# A minibinder against a Rhodocyclales anti-sigma factor antagonist

The binder covers a largely helical, hydrophobic surface with polar residues along its rim. That surface belongs to an anti-sigma factor antagonist from Rhodocyclales, and the 83-residue minibinder meets it with two helices and nearby loops. All structures and binding effects here are computed, and none has been measured.

Target: MSLDIARDDGQIRVRFSDELNIYTAAAVKDALLALPADGTPCRLDLGDVIEIDCAGLQVVLAALRSLPASTLEACSTPVRDCFALCGLDALLPAAPTSSGAQ

Starting binder: MKLSKEQLARILLFALAQHPGGAVKQLIDTGFMTVEEIKELLEIGEKEFPELYEKAKKKSEEETGKNFKDYVIREAEEAAKEN

Co-folded model of the target and the binder:
């Protein structure tokens, strides 16, 4: 599991890769809790996540709830399927056009 | 962002279908759901999402040998006592 955090033009981008599951969720949660809670926009890129389970879902939802300026920038197929199973489609990034990450 | 009761019920059932023996403890320990919410959400899930409910029930009863609702509620109450 890889987590890449970058600051770009007053925004934070967090890229998740590999497995986001019960074995990795605690470390991911700790990294997200270290982010500033001062209203800085935060873009969560889940496009490289190859596996997600209920624990991973909970961490993503907790981040979206605790960071009100956060959004999902991209979601891989496993993530989109997980969101669909739970009725969370409205939270997914728009269908890809040249700039659909919002 | 607020999640609806229907969304929470699906999250609960999804978790139980994946990890019947550990999902409830995690939901309680992280504060994502309370015992009372879990009781309510099981009823909502059974009524509104019967296919997902049956999947979770089957997986849980196969792994635990116990009644699905009784097991889930007991696990929730036990986890809450640890906090």
């Amino acid at each position: 599991m890889s987590l890449d955090i970058a600051r770009d033009d007053g925004q934070i981008r967090v890229r998740f890769s590999d497995e986001l599951n019960i074995y990795t969720a605690a470390a991911v949660k700790d990294a997200l809790l270290a982010l500033p809670a001062d209203g800085t926009p935060c873009r969560l890129d889940l496009g490289d996540v190859i596996e997600i389970d209920c624990a991973g879902l909970q961490v993503v939802l907790a981040a979206l709830r605790s960071l009100p300026a956060s959004t999902l920038e991209a979601c891989s197929t496993p993530v989109r399927d997980c969101f669909a199973l739970c009725g969370l489609d409205a939270l997914l990034p728009a269908a890809p056009t040249s700039s659909g990450a919002q | 962002m607020k999640l609806s009761k229907e969304q929470l019920a699906r999250i609960l059932l999804f978790a139980l279908a994946q990890h019947p023996g550990g999902a409830v403890k995690q939901l309680i320990d992280t504060g994502f759901m309370t015992v009372e919410e879990i009781k309510e959400l099981l009823e909502i899930g059974e009524k509104e999402f019967p296919e997902l409910y049956e999947k979770a029930k089957k997986k849980s009863e196969e792994e635990t040998g116990k009644n699905f609702k009784d097991y889930v509620i007991r696990e929730a109450e036990e986890a809450a006592k640890e906090n």

Mutations are always in the binder. Each variant is built on, and compared with, the best design so far.

## 1. F14I

F14I likely favors complex formation. In the binder's first helix, Phe14 lies against target Cys54, Leu57, Cys82, Leu85 and Cys86. Isoleucine keeps only Cys54, Leu85 and Cys86, while binder His19 gains target Ile22 and a few other contacts lapse. The contacts do not explain the gain, though a smaller side chain may fit more easily. F14I is carried forward.

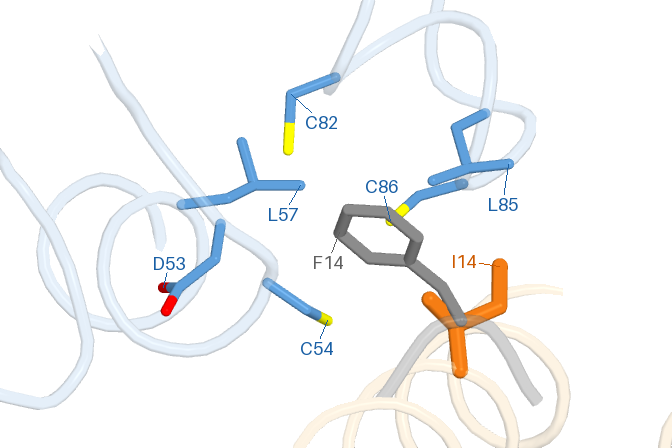
F14I near target Cys54, Leu85 and Cys86, with the old side chain gray, the new one orange and target residues blue. Dashes in these pictures mark polar contacts in a single prediction; the text follows the consensus of the predictions, so the two can differ.

## 2. R10L

Modelling R10L suggests poorer binding. Binder Arg10, in the first helix, hydrogen-bonds to the backbone of target Leu85 and touches Cys86. Leucine still touches Cys86 but has no side-chain donor, so the missing bond is the probable cost. Arg10 stays.

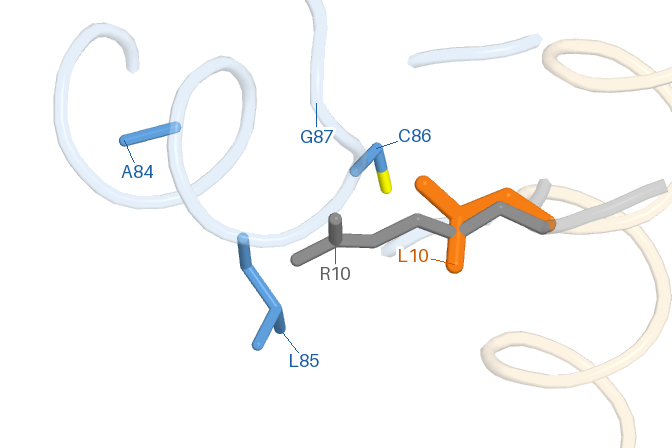
R10L beside target Leu85 and Cys86.

## 3. L3R/L27Q

With L3R/L27Q applied, predicted binding is reduced. In the second helix, Gln27 adds a hydrogen bond to target Gln58, which Leu27 only leans on. Near the N-terminus, Leu3 grazes the target, whereas Arg3 finds no stable partner, and binder Met1 loses target Leu61, Leu64 and Leu91. That hydrophobic loss may outweigh the new bond. Neither mutation is kept.

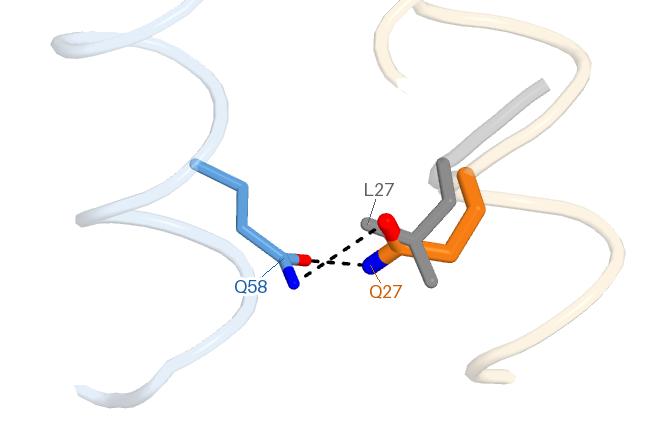
L27Q beside target Gln58.

## 4. I14L

I14L is expected to come out about level with the best design so far. Leucine keeps target Leu85 and Cys86 but loses Cys54, while binder Gln7 regains a hydrogen bond to the backbone of target Gly87. Either isomer apparently suits this site, and Ile14 stays.

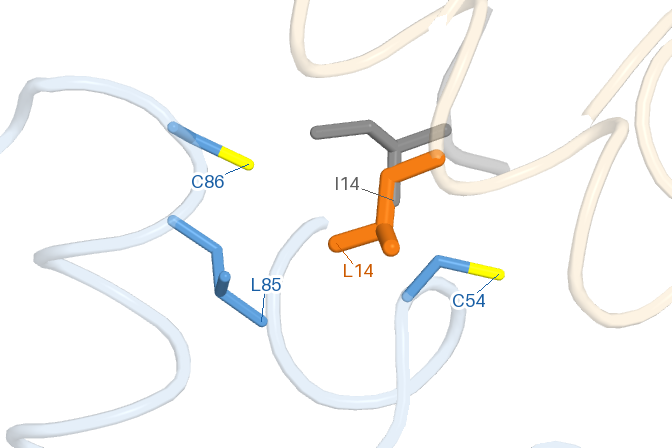
I14L near target Cys54, Leu85 and Cys86.

## 5. F32Y

F32Y has little computed effect on binding. Binder Phe32, in a loop, rests on target Gln58, Leu61 and Ala62. Tyrosine keeps these and reaches Arg65, which binder Met1 loses, so the exchange may simply cancel out. Phe32 stays.

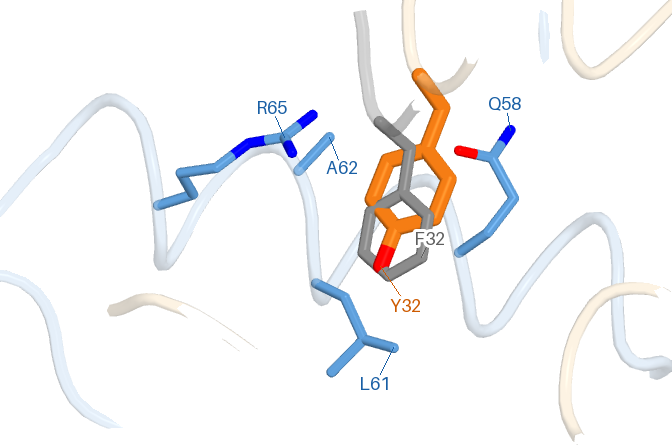
F32Y against target Gln58, Leu61, Ala62 and Arg65.

## 6. L3A/T30L

L3A/T30L sends predicted affinity sharply down. Binder Thr30, in the second helix, touches target Lys29 and hydrogen-bonds to Gln58. Leucine gives up that bond, covers target Ala25, Ala26 and Lys29, and bonds to Lys29 through its backbone. Ala3 has no lasting contact, and binder Met1 loses target Leu64 and Arg65. Either a loosened N-terminus or excess bulk at position 30 could be responsible. Both mutations are dropped.

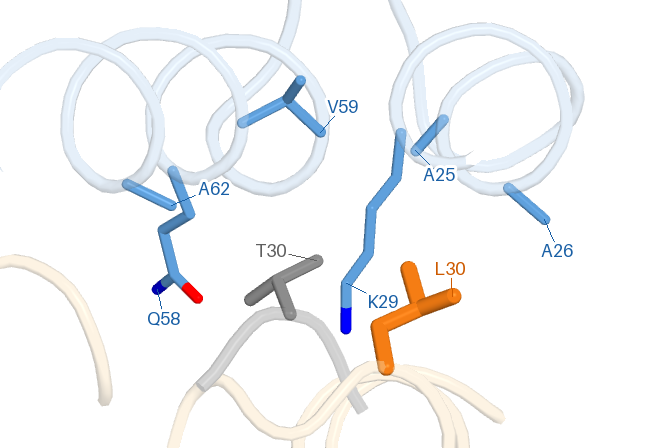
T30L near target Ala25, Ala26, Lys29 and Gln58.

## 7. R10S/Q18D

R10S/Q18D likely disfavors complex formation. Arg10 and Gln18, both in the binder's first helix, hydrogen-bond to the target backbone at Leu85 and Cys54 respectively. Neither shorter replacement holds a contact, and the binder shifts, with Met1 forming backbone bonds to target Leu64 and Pro68. The original bonds may help position the helix, and both residues stay.

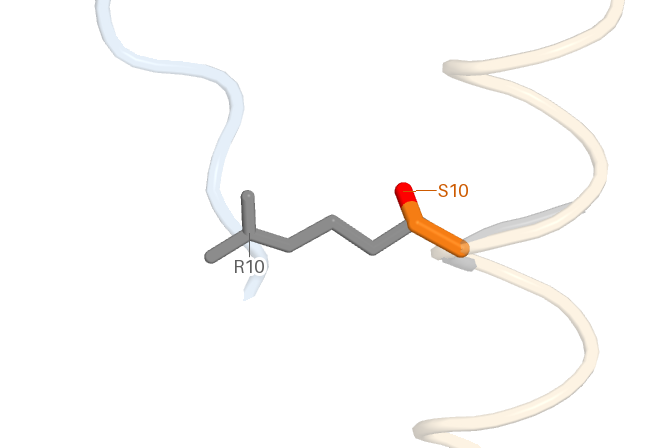
R10S with the old binder laid onto the new pose and no target residue close enough to be drawn.

## 8. Q18A/Q26L

Modelling Q18A/Q26L suggests much poorer binding. Ala18 cannot bond to the backbone of target Cys54, and binder Ala15 also loses Cys54. In the second helix, Leu26 touches target Ala55 and Gln58 but lacks the hydrogen bond from Gln26 to Gln58. Losing polar bonds on both helices plausibly explains the drop. The pair is discarded.

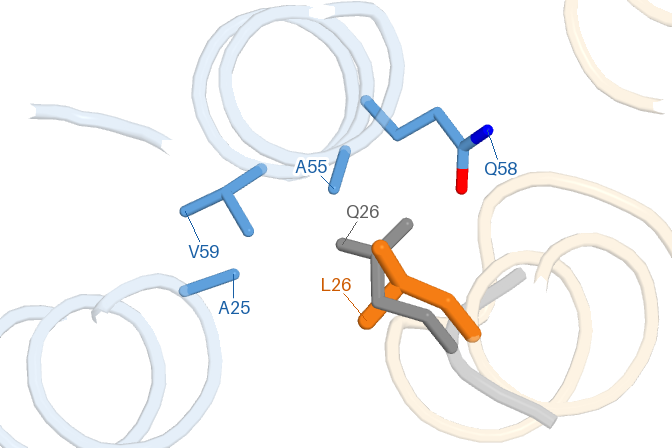
Q26L near target Ala25, Ala55 and Gln58.

## 9. I11S

With I11S applied, predicted binding is greatly reduced. Binder Ile11 sits in the first helix against target Cys54 and Leu88. With serine, no reliable bound arrangement emerges. A small polar side chain presumably leaves this hydrophobic patch unfilled, and Ile11 stays.

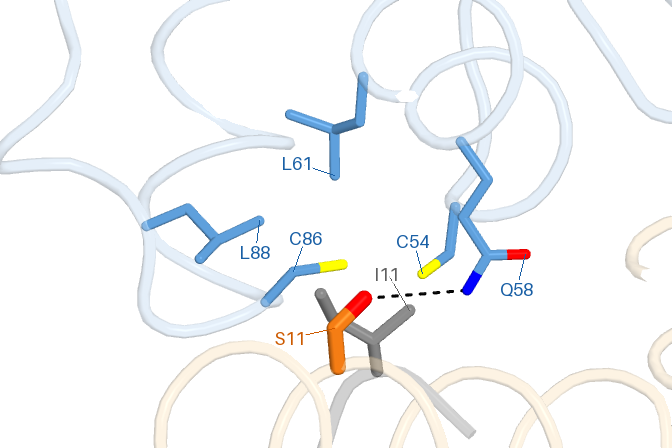
I11S near target Cys54, Leu61, Cys86 and Leu88.

## 10. R10Y/F32Y

R10Y/F32Y is expected to fall far behind the best design so far. Its placement on the target is too uncertain to read contacts from. F32Y alone is roughly neutral, which points to Tyr10, perhaps because a rigid ring cannot reproduce arginine's bond to target Leu85. Neither mutation is kept.

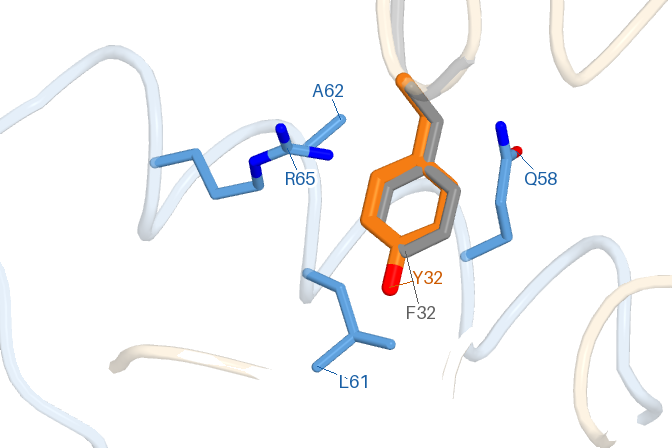
F32Y near target Gln58, Leu61, Ala62 and Arg65, with the variant laid onto the earlier design's pose.

## 11. Q26N/L27A

The computed effect of Q26N/L27A on binding is favorable. Asn26 keeps target Ala55 and gains Ile22, giving up Ala25 and the bond to Gln58. Ala27 only brushes target Gln58, which binder Ile11 now reaches. Smaller side chains may let the second helix seat better, although their contributions cannot be separated. Both are carried forward.

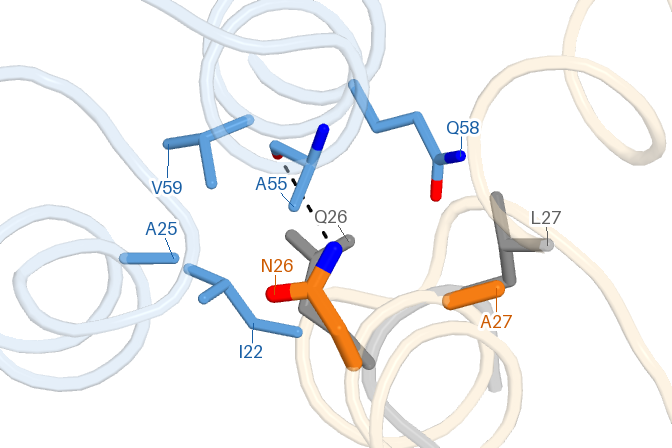
Q26N/L27A near target Ile22, Ala55 and Gln58.

## 12. L8E/T30V

L8E/T30V sends predicted affinity sharply up. In the first helix, Leu8 scarcely meets target Arg65, whereas glutamate forms a salt bridge with it, and binder Phe32 gains Arg65 too. Thr30 here touches only target Val59, while the similarly shaped but nonpolar valine adds Ala25, Lys29 and Gln58. Charge pairing and broader packing may both contribute. Both mutations are carried forward.

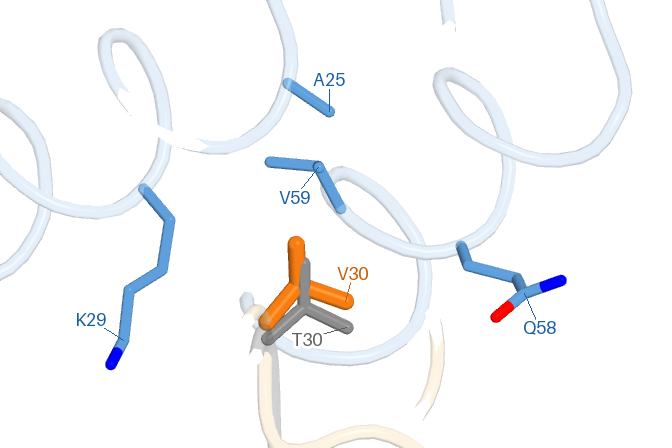
T30V among target Ala25, Lys29, Gln58 and Val59.

## 13. R10K/N26L

R10K/N26L likely disfavors complex formation strongly. Lys10 keeps the positive charge and the contact with target Cys86, but not the bond to Leu85. Asn26 now hydrogen-bonds to the backbone of target Ala55. Leucine loses that bond and Ile22, and touches target Ala25, which binder Val30 loses. The missing backbone bonds are a plausible cause, and both mutations are dropped.

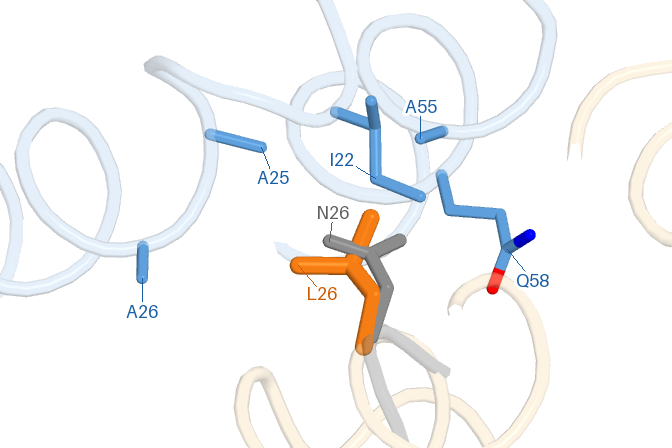
N26L near target Ile22, Ala25 and Ala55.

## 14. N26L/F32L

Modelling N26L/F32L suggests far poorer binding. Leu32 keeps all of phenylalanine's partners. Leu26 again loses the bond to target Ala55, while binder Val30 exchanges target Ala25 and Val59 for Ala62. Leu26 is the likelier cause, since every variant carrying it fares much worse, but it is never tried alone. Neither mutation is kept.

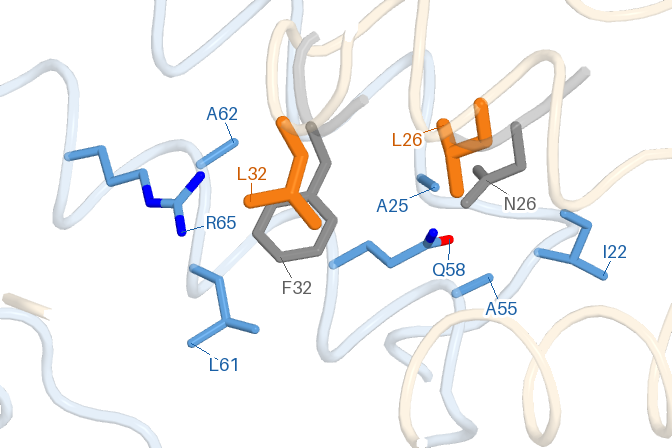
N26L/F32L near target Ile22, Ala25, Ala55, Leu61 and Arg65.

## 15. R10Q/I11M

With R10Q/I11M applied, predicted binding is reduced. Met11 trades target Gln58 for Leu57 and Leu61, keeping Cys54, Cys86 and Leu88. Gln10 makes only glancing contact and no bond to target Leu85. That loss could account for the result, leaving methionine's own effect unknown. The pair is discarded.

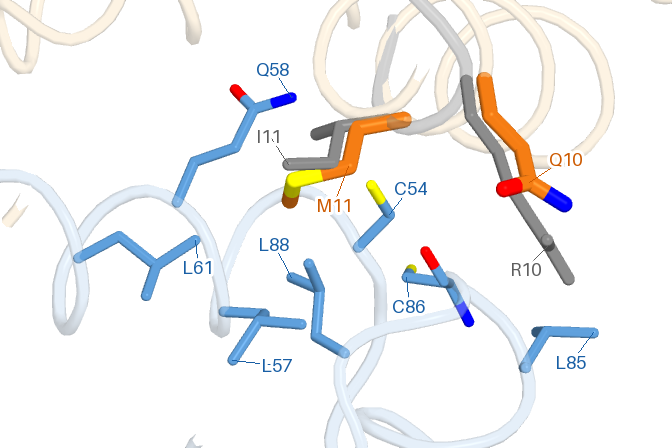
R10Q/I11M near target Cys54, Leu57, Leu61, Leu85 and Cys86.

## 16. I14Q/D29S

I14Q/D29S is expected to finish about level with the best design so far. Gln14 keeps target Leu85 and Cys86 and bonds to the Leu85 backbone, perhaps offsetting the loss of target Cys54 by binder positions 11, 14 and 15. In the second helix, Ser29 preserves Asp29's bond to target Lys29, which uses the binder's backbone. Neither mutation is kept.

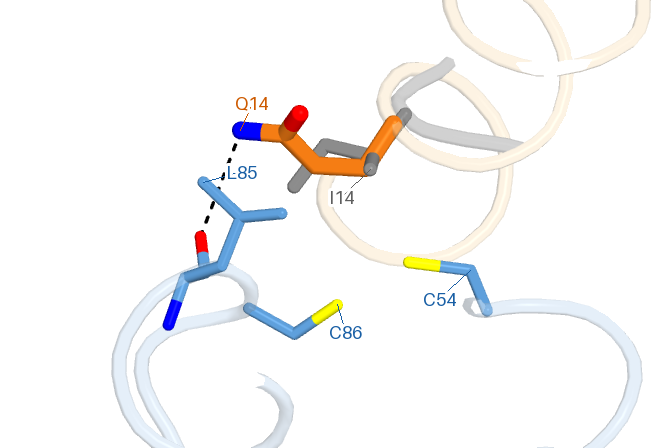
I14Q near target Cys54, Leu85 and Cys86.

## What the target wants from a binder

The best design overall is variant 12, carrying L8E/F14I/Q26N/L27A/T30V. It is predicted to bind far better than the start, with a confidently modelled interface.

Final binder: MKLSKEQEARILLIALAQHPGGAVKNAIDVGFMTVEEIKELLEIGEKEFPELYEKAKKKSEEETGKNFKDYVIREAEEAAKEN

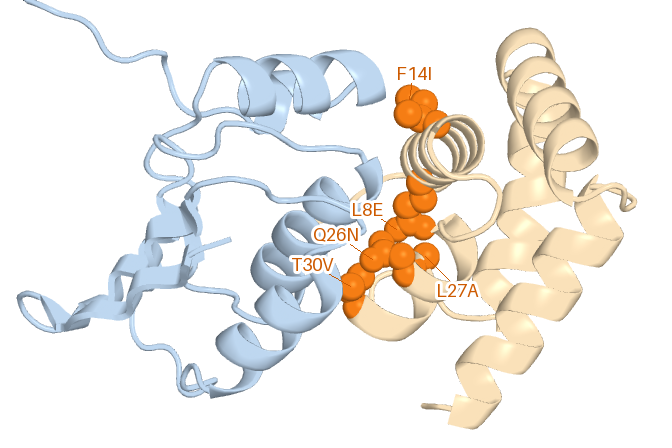
The final complex, with the target pale blue, the binder pale orange and side chains that differ from the start as orange spheres.

The predictions favor hydrophobic cover held in place by hydrogen bonds to the target backbone. For cover, binder position 11 needs a sizeable nonpolar side chain against target Cys54 and Leu88. Position 14 prefers isoleucine or leucine to phenylalanine and appears to tolerate glutamine. Phenylalanine or tyrosine serves at position 32, over target Leu61 and Ala62.

The favored backbone bonds run from binder Arg10, Gln18 and Asn26 to target Leu85, Cys54 and Ala55 respectively. Ala27 is favored together with Asn26. The combination of Glu8, opposite target Arg65, and compact Val30, beside target Ala25 and Val59, brings the largest predicted gain.

The predictions argue against serine at position 11 and against replacing Arg10, even with lysine. On evidence from paired mutations only, they also discourage leucine at 26 or 30 and replacing Leu3 or Gln18.